The binder covers a patch of beta strands and adjoining loops on a polyketide cyclase from Alphaproteobacteria, with a helix at one edge. Exposed valines, leucines and prolines lie there among glutamates, arginines and glutamines.

Target sequence: MSIIHKIDIDASKEAVFALYEDVKSWSLWDSETEAVHLAEGLRPGAEGWLKTRKGPKARIVVSEVVQGRSFTVLGLLPFCQMHFGHELESKGTRTTVTHWVRFTGPLAFLFRLMIGSGIDATLPNTLIGLKRASENTGAGA

Starting antibody Fv: VH: QVQLQQSDAELVKPGASVKISCKASGYTSEFYIIHWAKQKPEQGLEWIGYIILNYGVTKYNEKFKGKATLTADKSSSTAYMQLNSLTSEDSAVYFCKRGRLGHWGQGTTLTVSS VL: DIQMTQSPASLSVSVGETVTITCRASENIYGYLAWYQQKQGKSPQLLVYAASNLADGVPSRFSGSGSGTQYSLKINSLQSEDFGSYYCQHELNLPLTFGGGTRLEIK

Predicted complex (target, then binder):
Amino acid sequence: MSIIHKIDIDASKEAVFALYEDVKSWSLWDSETEAVHLAEGLRPGAEGWLKTRKGPKARIVVSEVVQGRSFTVLGLLPFCQMHFGHELESKGTRTTVTHWVRFTGPLAFLFRLMIGSGIDATLPNTLIGLKRASENTGAGA
Amino acid sequence: QVQLQQSDAELVKPGASVKISCKASGYTSEFYIIHWAKQKPEQGLEWIGYIILNYGVTKYNEKFKGKATLTADKSSSTAYMQLNSLTSEDSAVYFCKRGRLGHWGQGTTLTVSS
Amino acid sequence: DIQMTQSPASLSVSVGETVTITCRASENIYGYLAWYQQKQGKSPQLLVYAASNLADGVPSRFSGSGSGTQYSLKINSLQSEDFGSYYCQHELNLPLTFGGGTRLEIK
């Protein structure tokens, strides 16, 4: 069972994806991200860590990237992988962005119970932050 | 200092299977990302896939799905690649590598001969 | 899949010469390209990542450049230890394909 949220952004797919590629910007536009480190950038097999405001620091791995269209980041917990999926679809001059989350591994059900509803409640905030940043980037900053 | 030690060269018959190992030693962290590549003298290098050692999470080059299976043993810090239904086209040197900036293993030569 | 076309396939040069090896991607790879050196009988070693960043311990006579679909590795004042094979690899998306290689031989 996966968590899914969508938002429509008045910006091109390229403009939105550029914000994802600027990993150091994540803590600036995503109010749910306190800090992030991904020295290799948004590339398959890149590893680092991410600290959410209320959660533990988690090791992350970029598992897959399709340039300008989608990517998946794994959050690595004891006996559990959280898959954070990101998909972009062009709708004329606008972009529909989907964030989805799935838990896998021996303790997936436990972590889903413990933190899943919190993630479900905060993903819309992440998407709103992305929308604001994407639409403002076109306006000169 | 991390080192990757691969298993010895293999000589096998067509149709058999082989399992190549890649053991990480030195300073150890919570996990390793191990990539695998195939090198034939006249065809160069091909990326096979990767595995997240402590979690068993894999991604494959579609070309090698069904041919290669990546597994890992957390307790020994060892990644494995099993190659199935061997043919002469599988004869190559196979390398493991830790991440983008990590070290390569020394390579394992596989010879498939009837 | 993104194909990487590397040229030349082989090159005979003398110590002290300057060499340029090129790699062309079948589509824009946005600078996500690495260069590897492989000496005969040895494992590949990283020279350049992200198109232009030298890996630790790589001599400054090596440099990478390029953007879009066209990338180059340049070796200034070639040394005897530089002979071997060179490969590019893109790191944009899966699969992480390599170029066909360039064999650099002593003239």
């Amino acid at each position: 069972m996966s968590i899914i949220h969508k938002i429509d952004i008045d910006a091109s797919k390229e403009a939105v994806f550029a914000l994802y590629e600027d990993v150091k910007s994540w803590s600036l536009w995503d109010s749910e991200t306190e800090a992030v480190h991904l020295a290799e950038g948004l590339r398959p097999g890149a590893e680092g860590w991410l600290k959410t405001r209320k959660g533990p620091k988690a090791r992350i791995v970029v598992s897959e990237v399709v340039q300008g269209r989608s990517f998946t980041v794994l959050g690595l917990l004891p006996f559990c992988q959280m898959h954070f999926g990101h998909e972009l679809e062009s709708k004329g001059t606008r972009t529909t962005v989907t964030h989805w989350v799935r838990f896998t591994g021996p303790l997936a059900f436990l972590f889903r119970l413990m933190i899943g509803s919190g993630i479900d409640a905060t993903l819309p905030n992440t998407l709103i932050g992305l929308k604001r940043a994407s639409e403002n980037t076109g306006a000169g900053a | 200092q991390v080192q990757l030690q691969q298993s010895d060269a293999e000589l096998v018959k067509p149709g058999a299977s082989v399992k190549i190992s890649c053991k990480a030693s030195g300073y150890t962290s919570e996990f390793y990302i191990i990539h695998w590549a195939k090198q034939k003298p006249e065809q160069g290098l091909e990326w096979i896939g990767y595995i997240i050692l402590n979690y068993g999470v894999t991604k494959y080059n579609e070309k090698f799905k069904g041919k290669a299976t990546l597994t890992a043993d957390k307790s020994s810090s060892t990644a494995y690649m099993q190659l199935n239904s061997l043919t002469s086209e599988d004869s190559a040197v196979y390398f493991c590598k830790r991440g983008r900036l990590g070290h390569w293993g020394q390579g394992t030569t596989l010879t498939v001969s009837s | 899949d993104i194909q990487m076309t590397q040229s030349p396939a082989s090159l005979s040069v003398s110590v002290g010469e300057t060499v340029t090896i090129t790699c062309r991607a079948s589509e824009n790879i946005y600078g996500y390209l690495a260069w590897y050196q492989q000496k005969q009988g040895k494992s590949p070693q990283l020279l350049v990542y992200a198109a232009s960043n030298l890996a630790d311990g790589v001599p400054s006579r090596f440099s990478g450049s390029g953007s879009g679909t066209q990338y180059s590795l340049k070796i200034n004042s070639l040394q005897s230890e530089d002979f071997g094979s060179y490969y590019c690899q893109h790191e944009l998306n899966l699969p992480l394909t390599f170029g066909g290689g360039t064999r650099l031989e002593i003239k």

H: marks heavy-chain residues and L: light-chain residues, while target residues have no prefix. Numbering runs sequentially along each chain rather than by an antibody scheme. All structures and outcomes here are computed, and none has been confirmed by experiment. Each variant is built on, and compared with, the baseline: the best design so far.

The first variant combines H:N54->D, H:R100->L, L:L92->G and L:L96->F, and predicted binding is stronger. In CDR-H3, H:R100 forms a salt bridge with E40 but also sits near the like charge of R43. Leucine gives up the bridge, lies against both residues and reaches G45 and A46, so relief of repulsion may contribute. In CDR-L3, L:G92 trades side-chain packing against Q67 for a backbone hydrogen bond, and L:F96 takes over the contact with P44. H:54 has no lasting target contact in either form. Nearby, L:Y32 gains Q67 and loses its hydrogen bond to E21. The credit cannot be divided among the replacements, and all four enter the baseline.

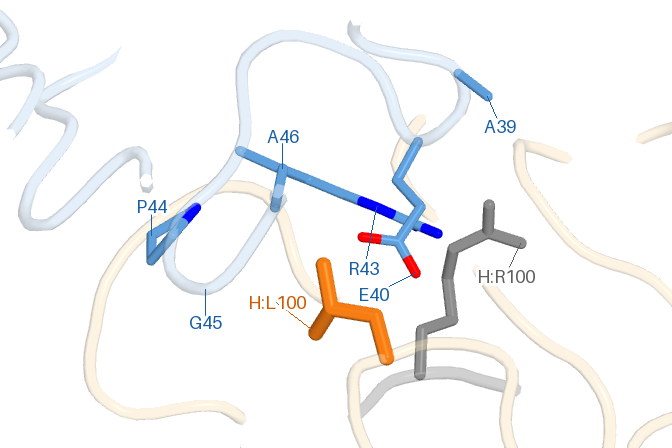
H:R100->L beside E40, R43, G45 and A46, with the old side chain in gray, the new one in orange and target residues in blue. Only one of the repeated predictions is pictured each time, with dashes for its possible hydrogen bonds; the description keeps to bonds found in a majority of the models.

With H:F31->Y, H:I34->A and H:L100->E, computed binding goes down sharply. The binder shifts. In CDR-H1, H:F31 rests on E47, R59, V61 and L76, whereas tyrosine only grazes E47. H:E100 leaves the leucine's site and hydrogen-bonds to H37 and, through its backbone, to E47. A carboxylate plausibly fits poorly beside acidic E40, though H:I34->A could also reshape the loop without touching the target. Contacts with S63 and Q81 are lost, as is the salt bridge from H:R98 to E47.

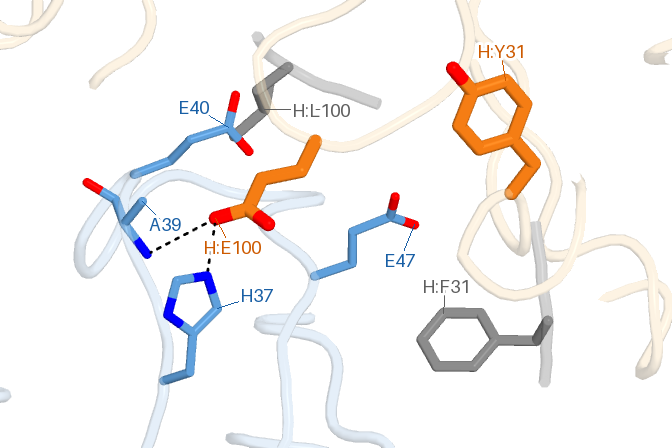
H:L100->E and H:F31->Y near H37, E40 and E47, with the baseline binder overlaid on the variant's pose.

H:L100->I alone leaves predicted affinity essentially unchanged. Isoleucine meets E40, R43, G45 and A46 just as leucine does, suggesting that this site accepts either branching pattern in a nonpolar side chain of this size. The baseline keeps leucine.

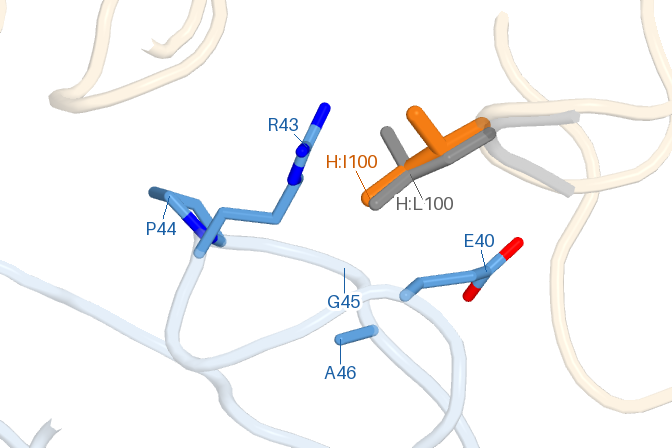
H:L100->I among E40, R43, G45 and A46.

The combination of H:I33->L, L:E91->Y, L:N93->S and L:F96->A ranks worse. H:L33 keeps G45, E47 and V61 and adds a backbone hydrogen bond to E47, but neighboring H:F31 loses E47, V61 and L76. L:Y91 leans on R43 where glutamate made a salt bridge. L:S93, like the asparagine, hardly engages the target, and L:A96 no longer reaches P44. New hydrogen bonds from H:L100 to E40 and from L:Y32 to E21 apparently do not make up for the lost packing and charge pairing.

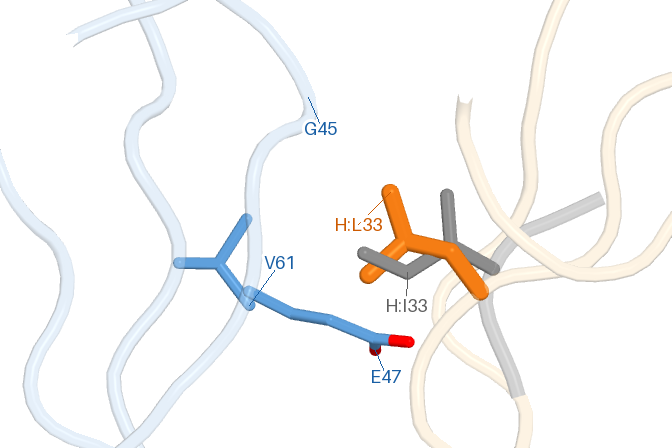
H:I33->L next to G45, E47 and V61.

Predicted binding is much weaker after H:E30->Q, H:Y50->K and L:Y32->F. The antibody adopts a different pose. H:Q30 bonds through its backbone to Q81, where glutamate paired with R59. In CDR-H2, the hydrogen bond from H:Y50 to the S63 backbone gives way to lysine salt bridges with E40 and E47 and a bond to the G45 backbone. In CDR-L1, L:Y32 touches R43 and Q67 and bonds to the L42 backbone, while phenylalanine ends up at H37 and W49. The two lost hydroxyls may help hold the original pose, and the new salt bridges evidently do not compensate.

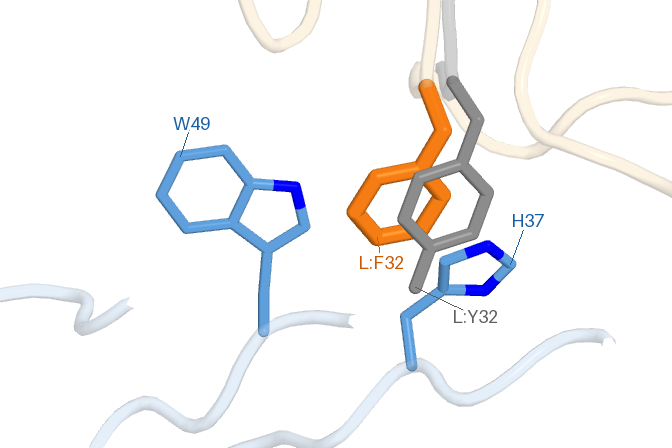
L:Y32->F with H37 and W49, the baseline binder superposed on the variant's pose.

On its own, H:Y55->W decreases predicted affinity. Tyrosine at this CDR-H2 position fits against L76, L77 and Q81 and hydrogen-bonds to the L77 backbone. Tryptophan preserves that bond and the L76 contact, but loses the packing with L77 and Q81. The larger ring seems to match this surface less well.

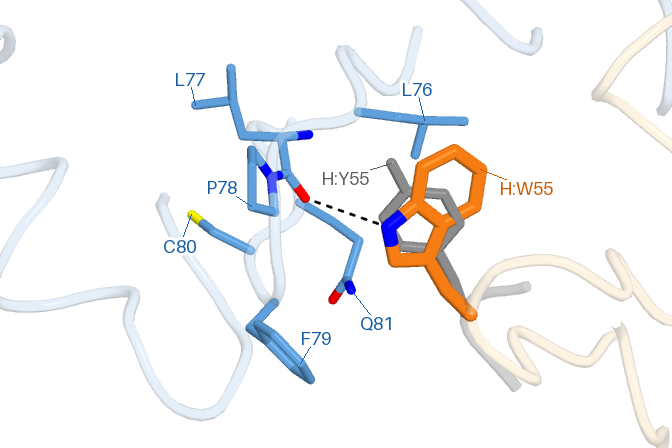
H:Y55->W along the target segment from L76 to Q81.

A variant carrying H:Y55->F, H:G99->D and L:F96->Y ranks far worse. It cannot be placed reliably on the target, so any explanation rests on the baseline's contacts. Phenylalanine lacks the hydroxyl for bonding to L77, aspartate brings a negative charge to a position that brushes E47, and tyrosine adds a polar group near P44. Any of these could be responsible.

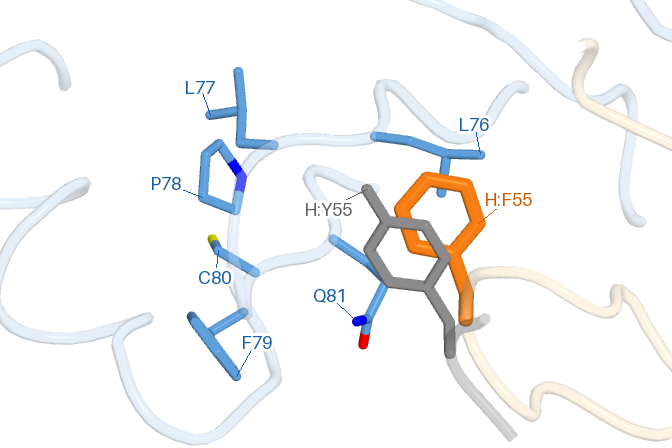
H:Y55->F overlaid on the baseline pose near L76, L77 and Q81.

Computed binding drops steeply with H:F31->W, L:Y30->V, L:E91->D and L:L94->Y. H:W31 retains R59 and V61 but loses E47 and L76. L:V30 still touches Q67, and L:D91 still pairs with R43. L:Y94 extends beyond P44 to S63 and E64 and hydrogen-bonds to the S63 backbone. Meanwhile H:Y50 and H:K59 lose their hold on S63, and L:G92 loses its bond to Q67. The bulkier tyrosine may be displacing heavy-chain residues, so that its new contacts come at their expense.

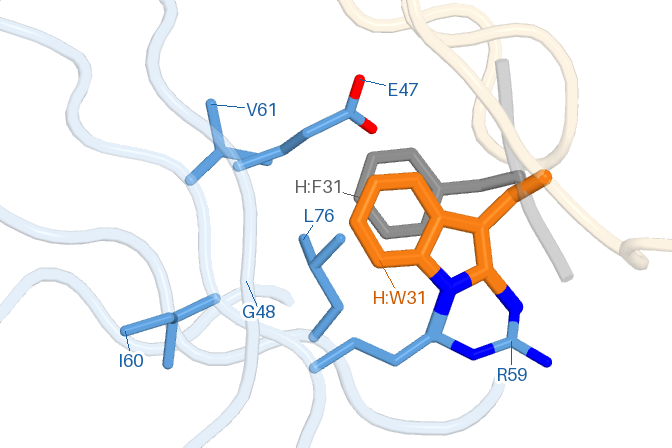
H:F31->W with E47, R59, V61 and L76.

The single replacement L:F96->T makes predicted binding weaker. Phenylalanine lies against P44, a pairing that suits the flat, nonpolar face of a proline ring. Threonine makes no lasting target contact, just as alanine made none earlier. The position appears to need enough nonpolar bulk to reach P44.

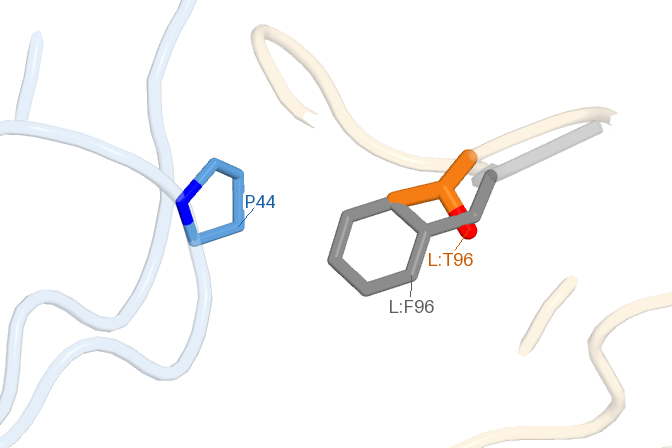
L:F96->T opposite P44.

Together, H:E30->K, H:V57->L, L:Y32->D and L:L94->I greatly decrease predicted affinity. No dependable pose emerges. Lysine reverses a charge that pairs with R59, and aspartate removes the ring lying against R43 and Q67 while putting a negative charge near E21. The other two replacements alter the shapes that meet Q81 and P44. Their separate effects cannot be told apart.

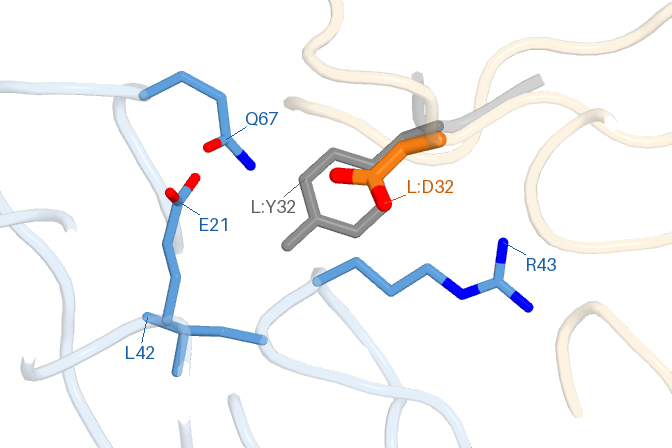
L:Y32->D placed on the baseline pose among E21, L42, R43 and Q67.

With L:N93->Q alone, computed binding goes up. Asparagine only skims P44, V65 and Q67. Glutamine carries the same amide one methylene farther out, where it rests against V66 and hydrogen-bonds to the Q67 backbone. The extra reach probably turns a marginal position into a useful contact. L:Q93 joins the baseline.

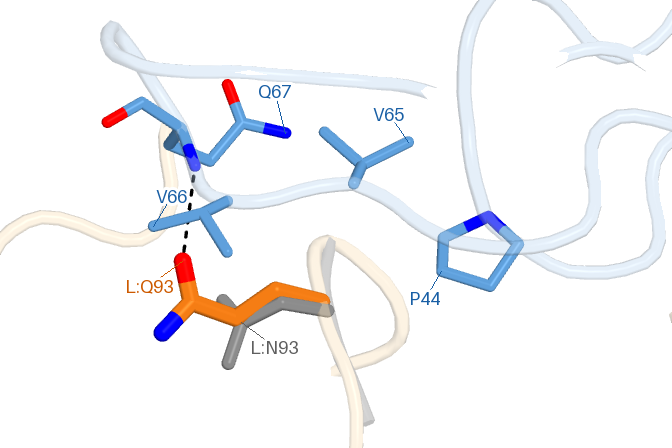
L:N93->Q beside P44, V65, V66 and Q67.

Predicted binding is far weaker for H:F31->K, H:I33->L and L:Y32->L. The modelled position of the binder is too uncertain to read new contacts from. Lysine replaces a ring that covers V61 and L76 with a positive charge near R59. H:L33 changes the branching against G45, E47 and V61, and L:L32 cannot supply tyrosine's hydrogen bond to E21, which is present in this baseline. Losing an aromatic contact on each chain at once is a plausible cause.

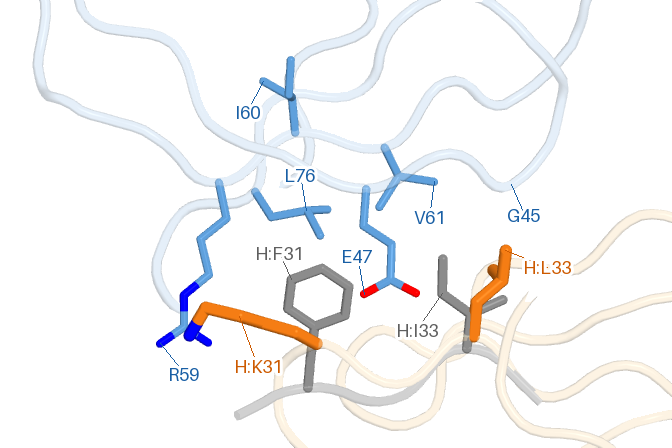
H:F31->K and H:I33->L laid onto the baseline pose near G45, E47, R59, V61 and L76.

The set H:E30->K, H:L101->R and L:G92->L ranks better. In this baseline H:E30 only grazes R59, and lysine makes no lasting contact, so the charge reversal gives up little. H:R101 lies against E40 as leucine did. Its charge suits that acidic neighbor, although no salt bridge is seen. L:L92 restores the starting residue, exchanging glycine's backbone bond to Q67 for packing against Q67 and a backbone bond to R43. Elsewhere, H:F31 loses E47 and V61, and H:L100 loses R43, so the contacts only partly explain the gain. All three replacements are carried forward.

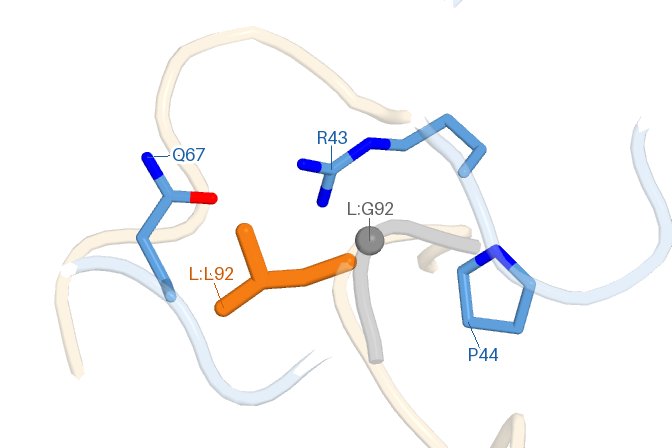
L:G92->L with R43, P44 and Q67.

Predicted affinity decreases with H:R101->K, L:Y32->V and L:E91->Y. Lysine keeps the positive charge but scarcely meets E40. L:V32 still touches R43 but cannot hydrogen-bond to E21. L:Y91 settles against R43, which glutamate only brushes in this baseline. H:F31 regains E47 and V61, and H:I33 adds a backbone bond to E47, yet these gains seem to be outweighed by the losses at E21 and E40.

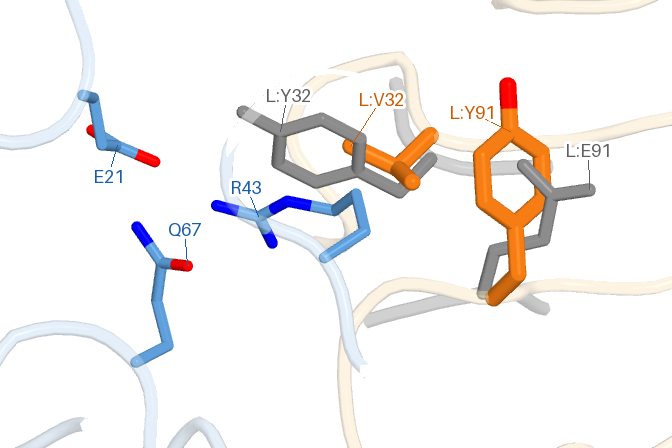
L:Y32->V and L:E91->Y near E21, R43 and Q67.

H:Y55->W, H:V57->L and L:Y30->P send computed binding far down. Tryptophan now touches L74, L76 and Q81 but loses L77 and its backbone hydrogen bond. H:L57 leaves Q81 and only grazes L74. Proline gives up tyrosine's contact with Q67, and L:L92 loses its bond to R43, though H:F31 recovers E47 and V61. Tryptophan already ranks worse alone, and the other replacements probably add to the cost.

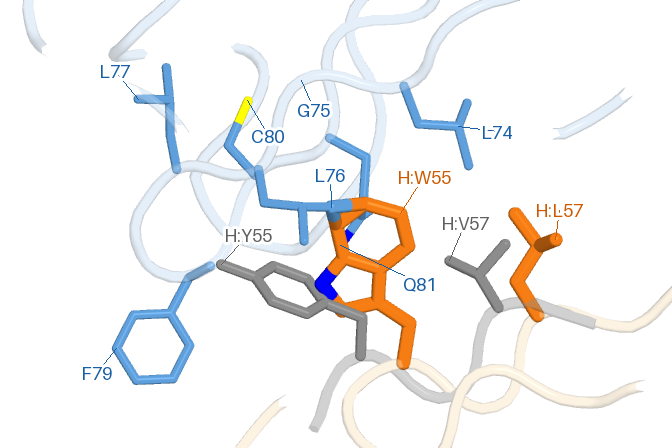
H:Y55->W and H:V57->L facing L74, L76, L77 and Q81.

The variant with H:V57->S, H:K59->H and L:Q93->L ranks much worse. It yields no trustworthy pose. Serine offers less nonpolar surface to Q81, and histidine, shorter and mostly neutral, is a poor substitute for a lysine that lies over S63 and pairs with E64. Leucine lacks the amide that bonds to the Q67 backbone. Each is a plausible loss, but none is tested alone.

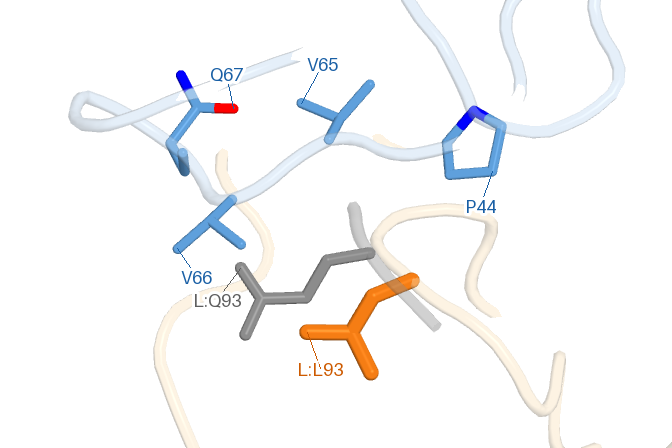
L:Q93->L overlaid on the baseline pose beside V65, V66 and Q67.

The best design overall is the baseline carrying H:E30->K, H:N54->D, H:R100->L, H:L101->R, L:N93->Q and L:L96->F. It ranks far better than the start, and its interface is predicted with confidence.

Final sequence: VH: QVQLQQSDAELVKPGASVKISCKASGYTSKFYIIHWAKQKPEQGLEWIGYIILDYGVTKYNEKFKGKATLTADKSSSTAYMQLNSLTSEDSAVYFCKRGLRGHWGQGTTLTVSS VL: DIQMTQSPASLSVSVGETVTITCRASENIYGYLAWYQQKQGKSPQLLVYAASNLADGVPSRFSGSGSGTQYSLKINSLQSEDFGSYYCQHELQLPFTFGGGTRLEIK

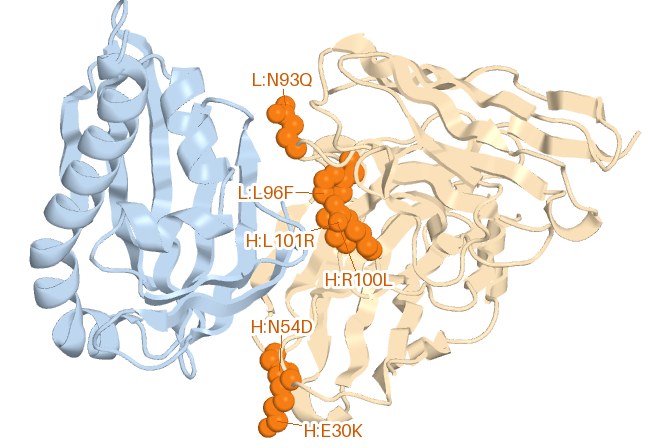
The final complex, with the target in pale blue, the binder in pale orange and side chains that differ from the start as orange spheres.

Against this target, the predictions favor close-fitting aromatic and aliphatic side chains, supported by hydrogen bonds to exposed target backbone. The clearest evidence comes from single replacements. H:55 prefers tyrosine to tryptophan at L76, L77 and Q81. L:96 favors a large nonpolar group such as phenylalanine on P44, L:93 favors glutamine reaching the Q67 backbone, and H:100 takes leucine or isoleucine beside E40.

The remaining preferences are inferred from contacts and combined replacements. On the heavy chain, H:F31, H:I33 and H:I52 cover the surface around V61 and L76, H:V57 meets Q81, and H:Y50 bonds to the S63 backbone. Positive side chains face the glutamates: H:K59 at E64, H:R98 at E47 and H:R101 at E40. On the light chain, L:Y32 spans E21 and R43, L:Y30 and L:L92 lie against Q67, and L:L94 shares P44.

The predictions argue against shrinking L:96 or enlarging H:55. More tentatively, they disfavor acidic residues at H:99 and H:100, replacing H:F31 or L:Y32, and adding bulk at L:94 that gains contacts by displacing existing ones.